A polar, partly acidic protein surface poses an awkward chemical problem: a binder must strip water from its amides, carboxylates and backbone and offer something at least as good in return. Here the surface belongs to the cytochrome c biogenesis protein CcdA from Pseudomonadota, and the binder is a nanobody. Every structure and outcome below reflects how a prediction model sees the interface, and none comes from the bench.

Target sequence: MKFIVIETTYPNLQQAKNLAEILLKNKFAACVQFQKIESTYVWEGKIENSHEILVSIKTISSFFDEIEKIIKKHHSYETPQIIATVINQGSKDYLEWVEKSLA

Starting nanobody: QVQLQESGGGLVQAGGSLRLSCAASGSISRNNAMGWYRQAPGKEREFVAAINRYEGGSYADSVKGRFTISRDNAKNTVYLQMNSLKPEDTAVYYCAVYRPLPGGVGYWGQGTQVTVSS

Computed backbone of the complex, before any changes:
Amino acid sequence: MKFIVIETTYPNLQQAKNLAEILLKNKFAACVQFQKIESTYVWEGKIENSHEILVSIKTISSFFDEIEKIIKKHHSYETPQIIATVINQGSKDYLEWVEKSLA
Amino acid sequence: QVQLQESGGGLVQAGGSLRLSCAASGSISRNNAMGWYRQAPGKEREFVAAINRYEGGSYADSVKGRFTISRDNAKNTVYLQMNSLKPEDTAVYYCAVYRPLPGGVGYWGQGTQVTVSS
């Protein structure tokens, strides 16, 4: 079992909160955090910039596939960012709380 | 490449209802999510509702329970049913088509005025 952070982005906070509610209700996430970000990328041959919300989901590796399905089902992008980073170390009390919060 | 035409705005008394429509033409797929934003005078444009290809809807907290988004994929048209309207709902309402990849809204409509009188 590995603790992970799953990241996705949304165009606005309200859509990001809708995802968080689903994940928390089903106990697939212990905590969902939001950050306002600027994204820069190439679109139709031009460098473009947009404002988005970065969503960070604290969970365990065994829930990745189910969380991916939920994100895809409840997203406005056809191909959203869905990536995971392993939590290599964390404080014991915090990681115990994360595990206890999950289904 | 994508043109959006909103309709259905107007003047309505508080407590009333309006239905907005937005027809999309051009290089659009049924896989694109569509949505509605609004902008009141002196305020920033804000999210109202969005609907994806699975017809799952998402809503701003301020409109939950009063507004319903729906779509007709055969017509590439998105609808916003607005019930129990309040003066605070007065704004220009913009249709939006989301990008298939991250980056938010790809195309905007010209907007339609909704005015709710007390």

Numbering runs sequentially along each chain, without an antibody scheme. Swaps are always in the nanobody, and each variant is built on and compared with the incumbent, the best design so far.

We begin with N52W/L101I. In CDR2, N52 hydrogen-bonds to the backbone of target K73 and H75, while L101 in CDR3 rests on target T79. The pair comes out behind in the prediction. The tryptophan lies against target Q15 and H74 through S76, and the isoleucine shifts to target W43. The added packing may not repay the lost hydrogen bonds.

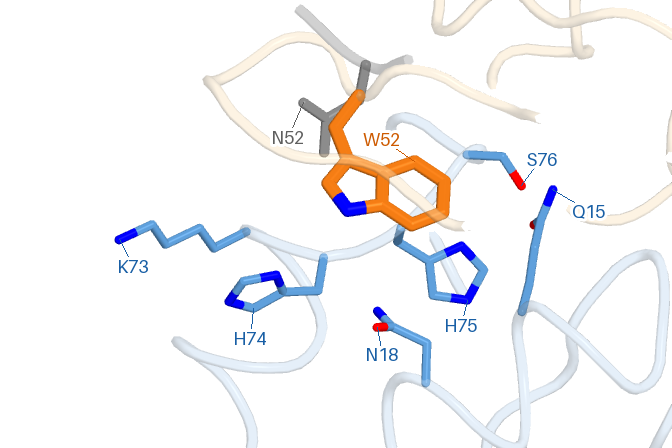
N52W beside target Q15, N18 and K73 through S76, with the old side chain gray, the new one orange and the target blue. Throughout, dashed lines are the polar contacts of just the one model drawn; the text counts only contacts that most of the models share.

N31L replaces a CDR1 asparagine that leans on target E78. Predicted affinity decreases sharply. Leucine still touches E78, but a hydrocarbon is probably a poor neighbor for a carboxylate, and binder Y54 also loses contact with target K73.

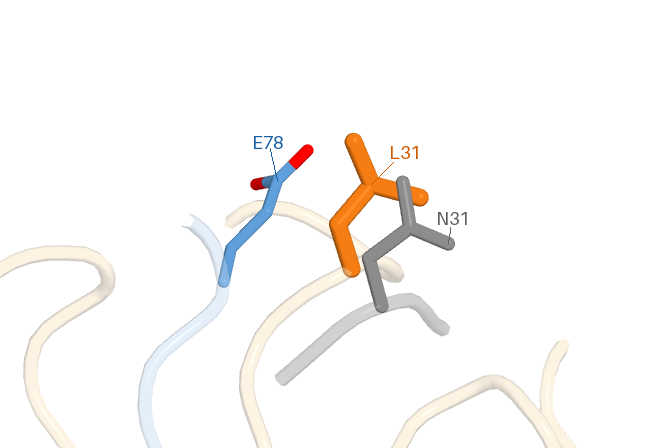
N31L next to target E78.

G103S adds a side chain to a CDR3 glycine whose backbone hydrogen-bonds to target Y41 and E52. This is computed to be strongly unfavorable. No reliable binding mode emerges, so I can only infer that the loop needs glycine's small size or conformational freedom.

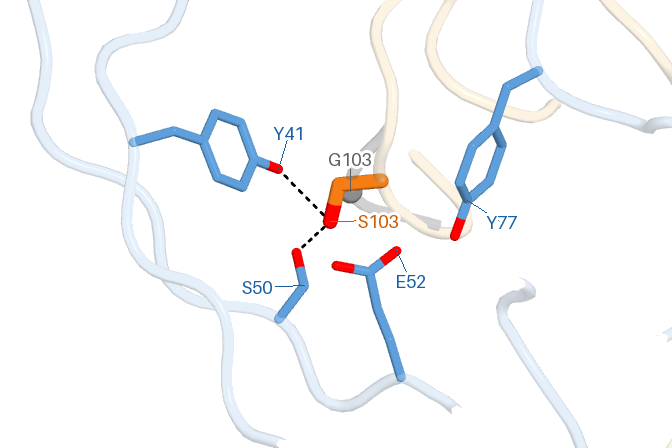
G103S with target Y41, S50, E52 and Y77.

In S58R/R99A, the CDR2 serine only grazes target Q15 and N18, whereas the CDR3 arginine lies against target Y41 and W43, hydrogen-bonds to Y41 and pairs with target E48. The variant falls far behind in the prediction, and its placement is uncertain. Removing so well connected an arginine is a plausible cause, though the new one at 58 could also contribute.

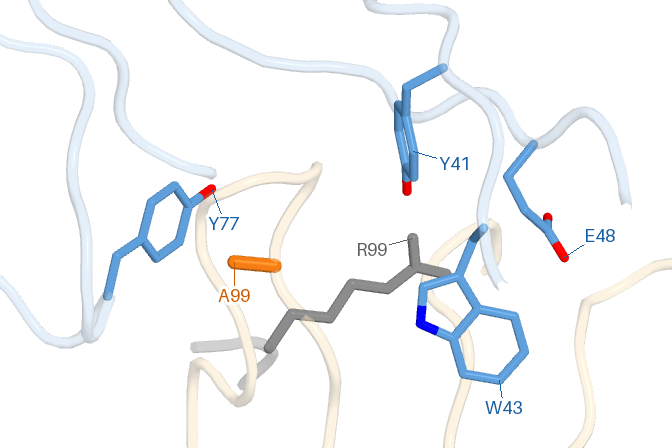
R99A with target Y41, W43, E48 and Y77.

P100N/G104R alters two CDR3 residues that bind through their main chain: P100 to the backbone of target E78 and T79, while also touching target W43, and G104 to target Y77. It is expected to hurt. The arginine reaches target E48, but the bonds to T79 and Y77 go, and binder P102 leaves target P80. Proline and glycine probably help set the loop's shape.

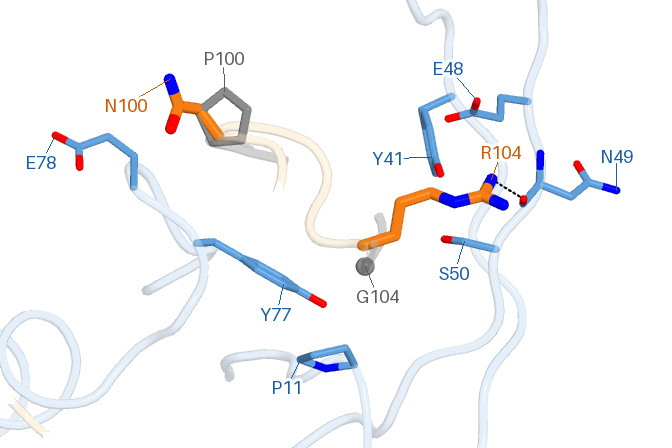
P100N/G104R with target P11, Y41, E48, N49, S50, Y77 and E78.

N32R changes a CDR1 residue with no consistent target contact. Predicted affinity increases, and this variant becomes the incumbent. R32 forms a salt bridge with target E78, displacing the one from binder R53, and binder P100 now also lies against E78. Position 32 seems the better place from which to supply that positive charge.

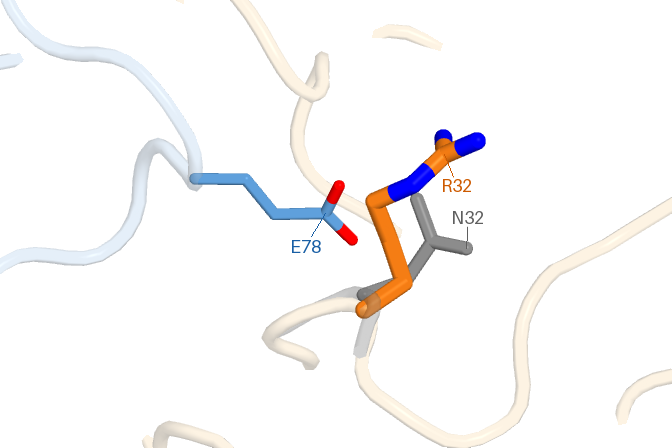
N32R next to target E78.

L101S shortens the leucine that rests on target T79, and it is predicted to diminish binding. Serine gains a hydrogen bond to the T79 backbone, which apparently does not make up for leucine's nonpolar contact.

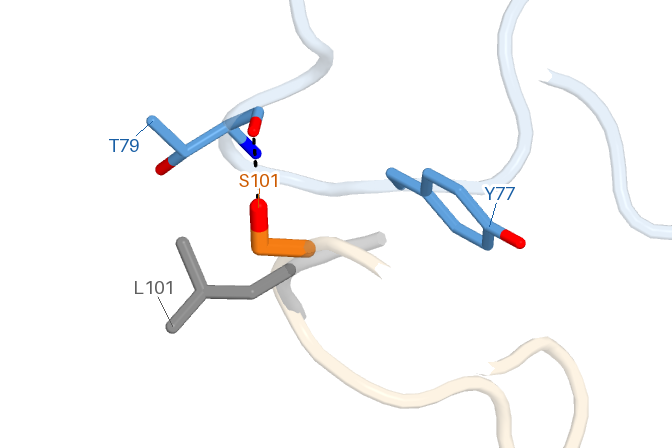
L101S beside target Y77 and T79.

Next is N31S/G56V. By now N31 only brushes target E78, and G56 in CDR2 has no stable partner. The pair comes out ahead in the prediction, and both swaps are kept. S31 hydrogen-bonds to E78, as does the backbone of binder R32, while V56 settles against target K73 and H74. A hydroxyl should suit the carboxylate better than leucine did, and valine adds packing, but I cannot divide the credit.

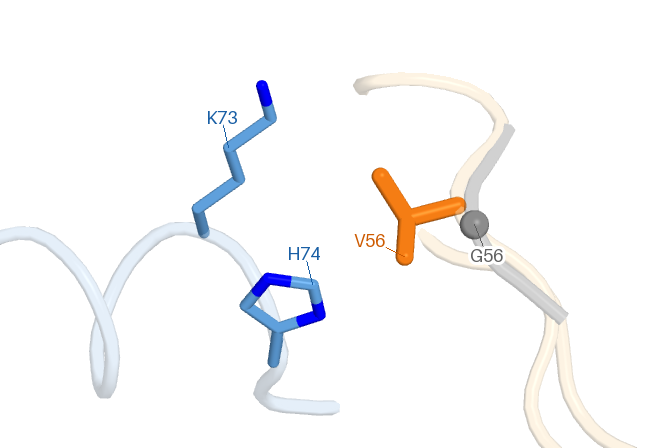
G56V beside target K73 and H74.

Y98T/G106S changes a CDR3 tyrosine that covers target P11 and S76, along with a glycine that makes no steady contact. The computed effect is unfavorable. Threonine touches target S76 and Y77 but leaves P11, and S106 finds no partner. Uncovering the nonpolar proline ring is the likeliest cost.

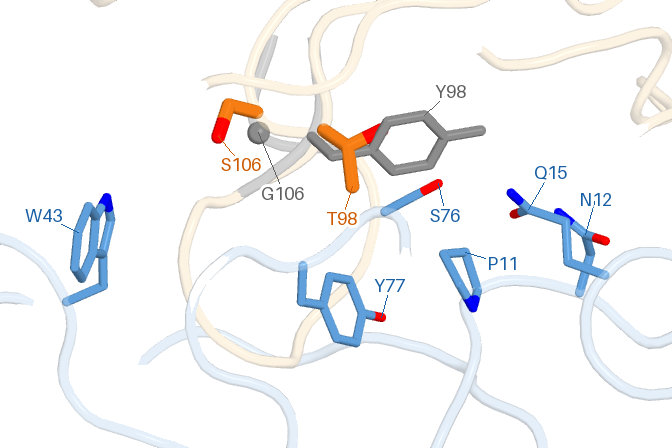
Y98T/G106S with target P11, N12, Q15, W43, S76 and Y77.

S58D/Y98F swaps a serine that now hydrogen-bonds to target Q15, together with the same tyrosine over P11 and S76. It is predicted to boost binding and takes over as incumbent. Phenylalanine preserves the ring's contacts, and D58 bonds to both target Q15 and N18, whose amides are natural donors to a carboxylate. Binder K64 and the Y59 backbone also bond to N18, and binder D61 gains a bond to target Q14. This network along the helix may explain the gain, although neither swap is tested alone.

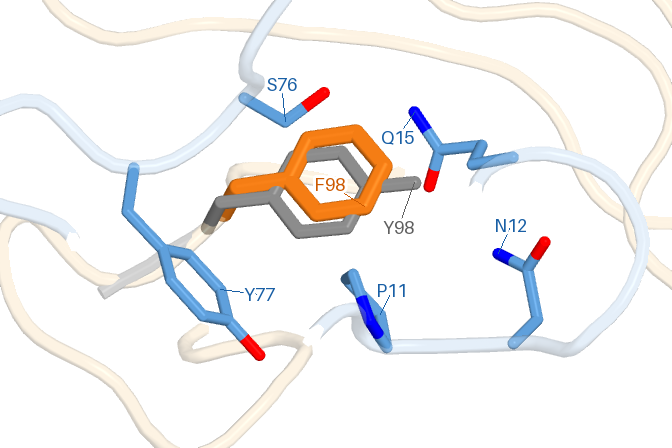
Y98F with target P11, N12, Q15, S76 and Y77.

With N52Y/Y59L, both swaps fall in CDR2, where N52 holds the backbone of target K73 and H75, and the Y59 backbone binds target N18. Predicted affinity decreases. Y52 bonds to target Q15 and lies along H74 through S76, while L59 hardly reaches the target. Binder D58 loses Q15, and CDR1 loses its hydrogen bonds to target E78, suggesting that the bulky ring unsettles its surroundings.

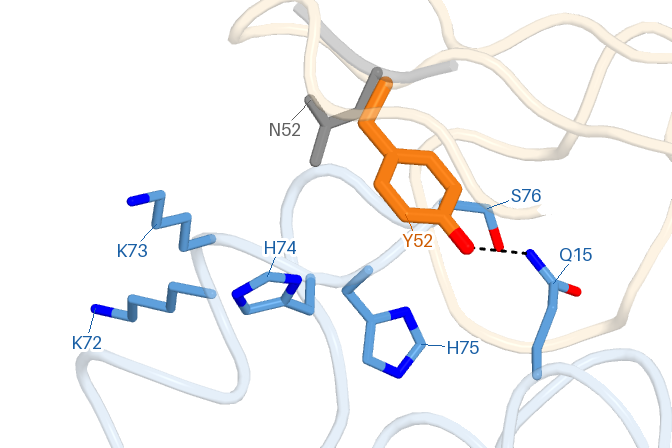
N52Y with target Q15 and K72 through S76.

N52I/R99E replaces that same backbone-binding asparagine and the arginine lying on target Y41 and W43. It is expected to hurt badly. Isoleucine touches target H74 and H75 but has no side-chain donor, E99 makes only glancing contacts, and binder R32 loses its salt bridge. A negative charge near target E48 and E78 probably compounds the missing hydrogen bonds.

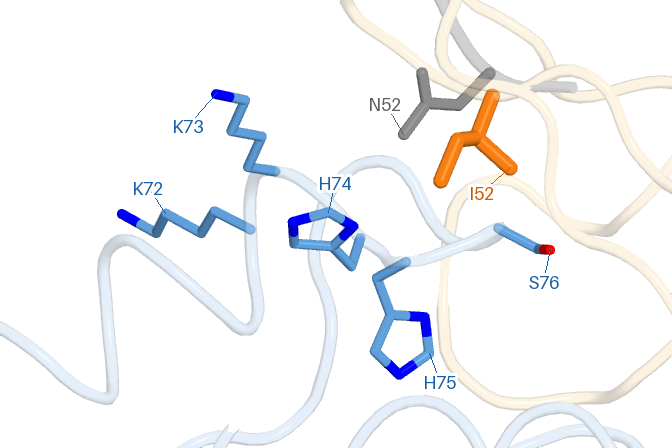
N52I beside target K72 through S76.

Y54K/F98N exchanges two rings, one on target K73 and the other on target P11 and S76. The prediction puts it far behind. Neither replacement makes much contact, binder V56 leaves K73, and the R32 salt bridge breaks. Lysine beside lysine and an amide over proline both look like poor matches.

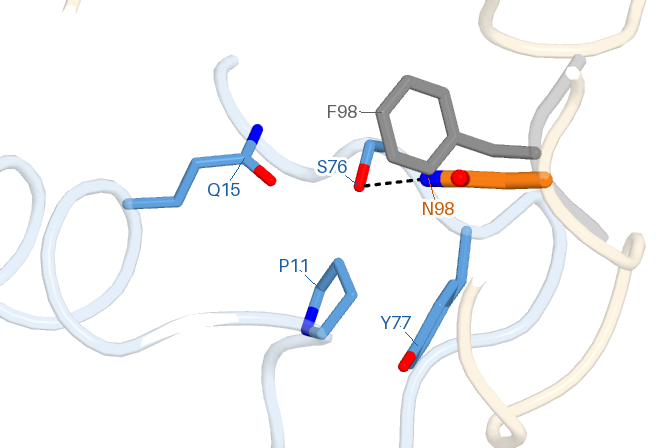
F98N with target P11, Q15, S76 and Y77.

Y59I/R99K revisits the tyrosine whose backbone binds target N18 and the arginine on target Y41 and W43. Predicted affinity is essentially unchanged, so the incumbent stays. Lysine touches W43, bonds to Y41 and pairs with target E48, while binder I59 and K64 lack the former bonds to N18. Either long cation seems workable at 99, though gains and losses may be cancelling.

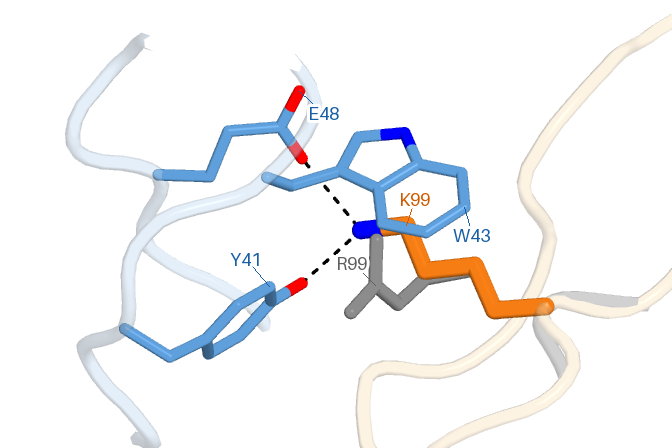
R99K with target Y41, W43 and E48.

D58K/P100V replaces the aspartate bonded to target Q15 and N18 and the proline paired with the backbone of target E78 and T79. This is computed to be highly unfavorable, with no trustworthy complex to inspect. It echoes the earlier variants with a cation at 58 or without proline at 100, but contacts cannot tell us which matters more.

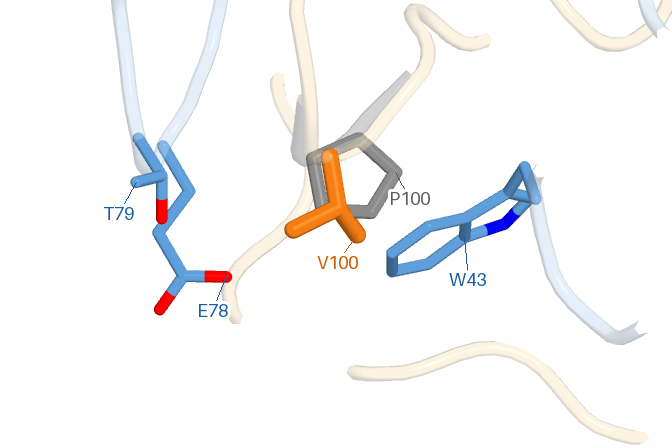
P100V with target W43, E78 and T79.

A50T/F98Y adds two hydroxyls, to a CDR2 alanine that skims target Q15 and S76 and to the ring over target P11 and S76. The pair is predicted to diminish binding. T50 bonds to S76 and Y98 to Q15, but binder D58 loses Q15 and binder G103 loses target S50. The new bonds may simply come at the expense of existing ones.

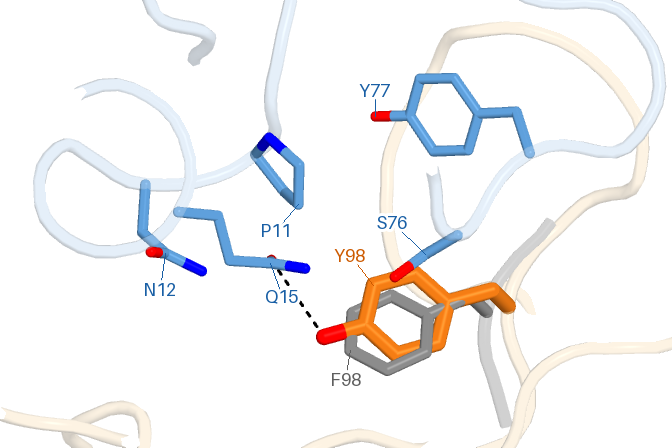
F98Y with target P11, N12, Q15, S76 and Y77.

The best design overall is therefore N31S/N32R/G56V/S58D/Y98F, which comes out far ahead of the start in the prediction and has a confidently modelled interface.

Final nanobody: QVQLQESGGGLVQAGGSLRLSCAASGSISRSRAMGWYRQAPGKEREFVAAINRYEVGDYADSVKGRFTISRDNAKNTVYLQMNSLKPEDTAVYYCAVFRPLPGGVGYWGQGTQVTVSS

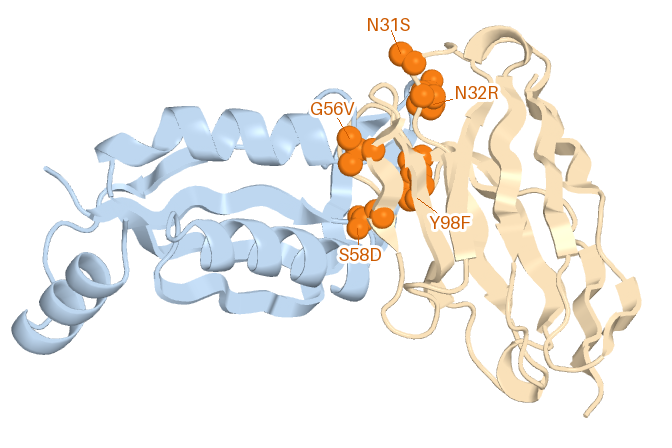
The whole final complex, with the target pale blue, the binder pale orange and side chains that differ from the start as orange spheres.

For this target, the predictions favor meeting its E78 with an arginine at binder position 32 and a small polar residue at 31, rather than leucine. In CDR2 they favor asparagine at 52 for the backbone of target K73 and H75, with tyrosine at 54 and valine at 56 lying against K73. Aspartate at 58 suits the amides of target Q15 and N18, and framework Y37, F47, D61 and K64 complete the contacts along target N12 to N18.

In CDR3 they favor phenylalanine at 98 over target P11, a long cation at 99 against target Y41 and W43, and an intact P100 through G104, with its leucine packing and main-chain bonds. The changes to avoid are bulky or nonpolar residues at 52, positive charge at 58, small polar residues at 98, alanine or glutamate at 99, and side chains on the glycines at 103 and 104. Many of these preferences rest on paired swaps, so they are less certain than those isolated at 31, 32, 101 and 103.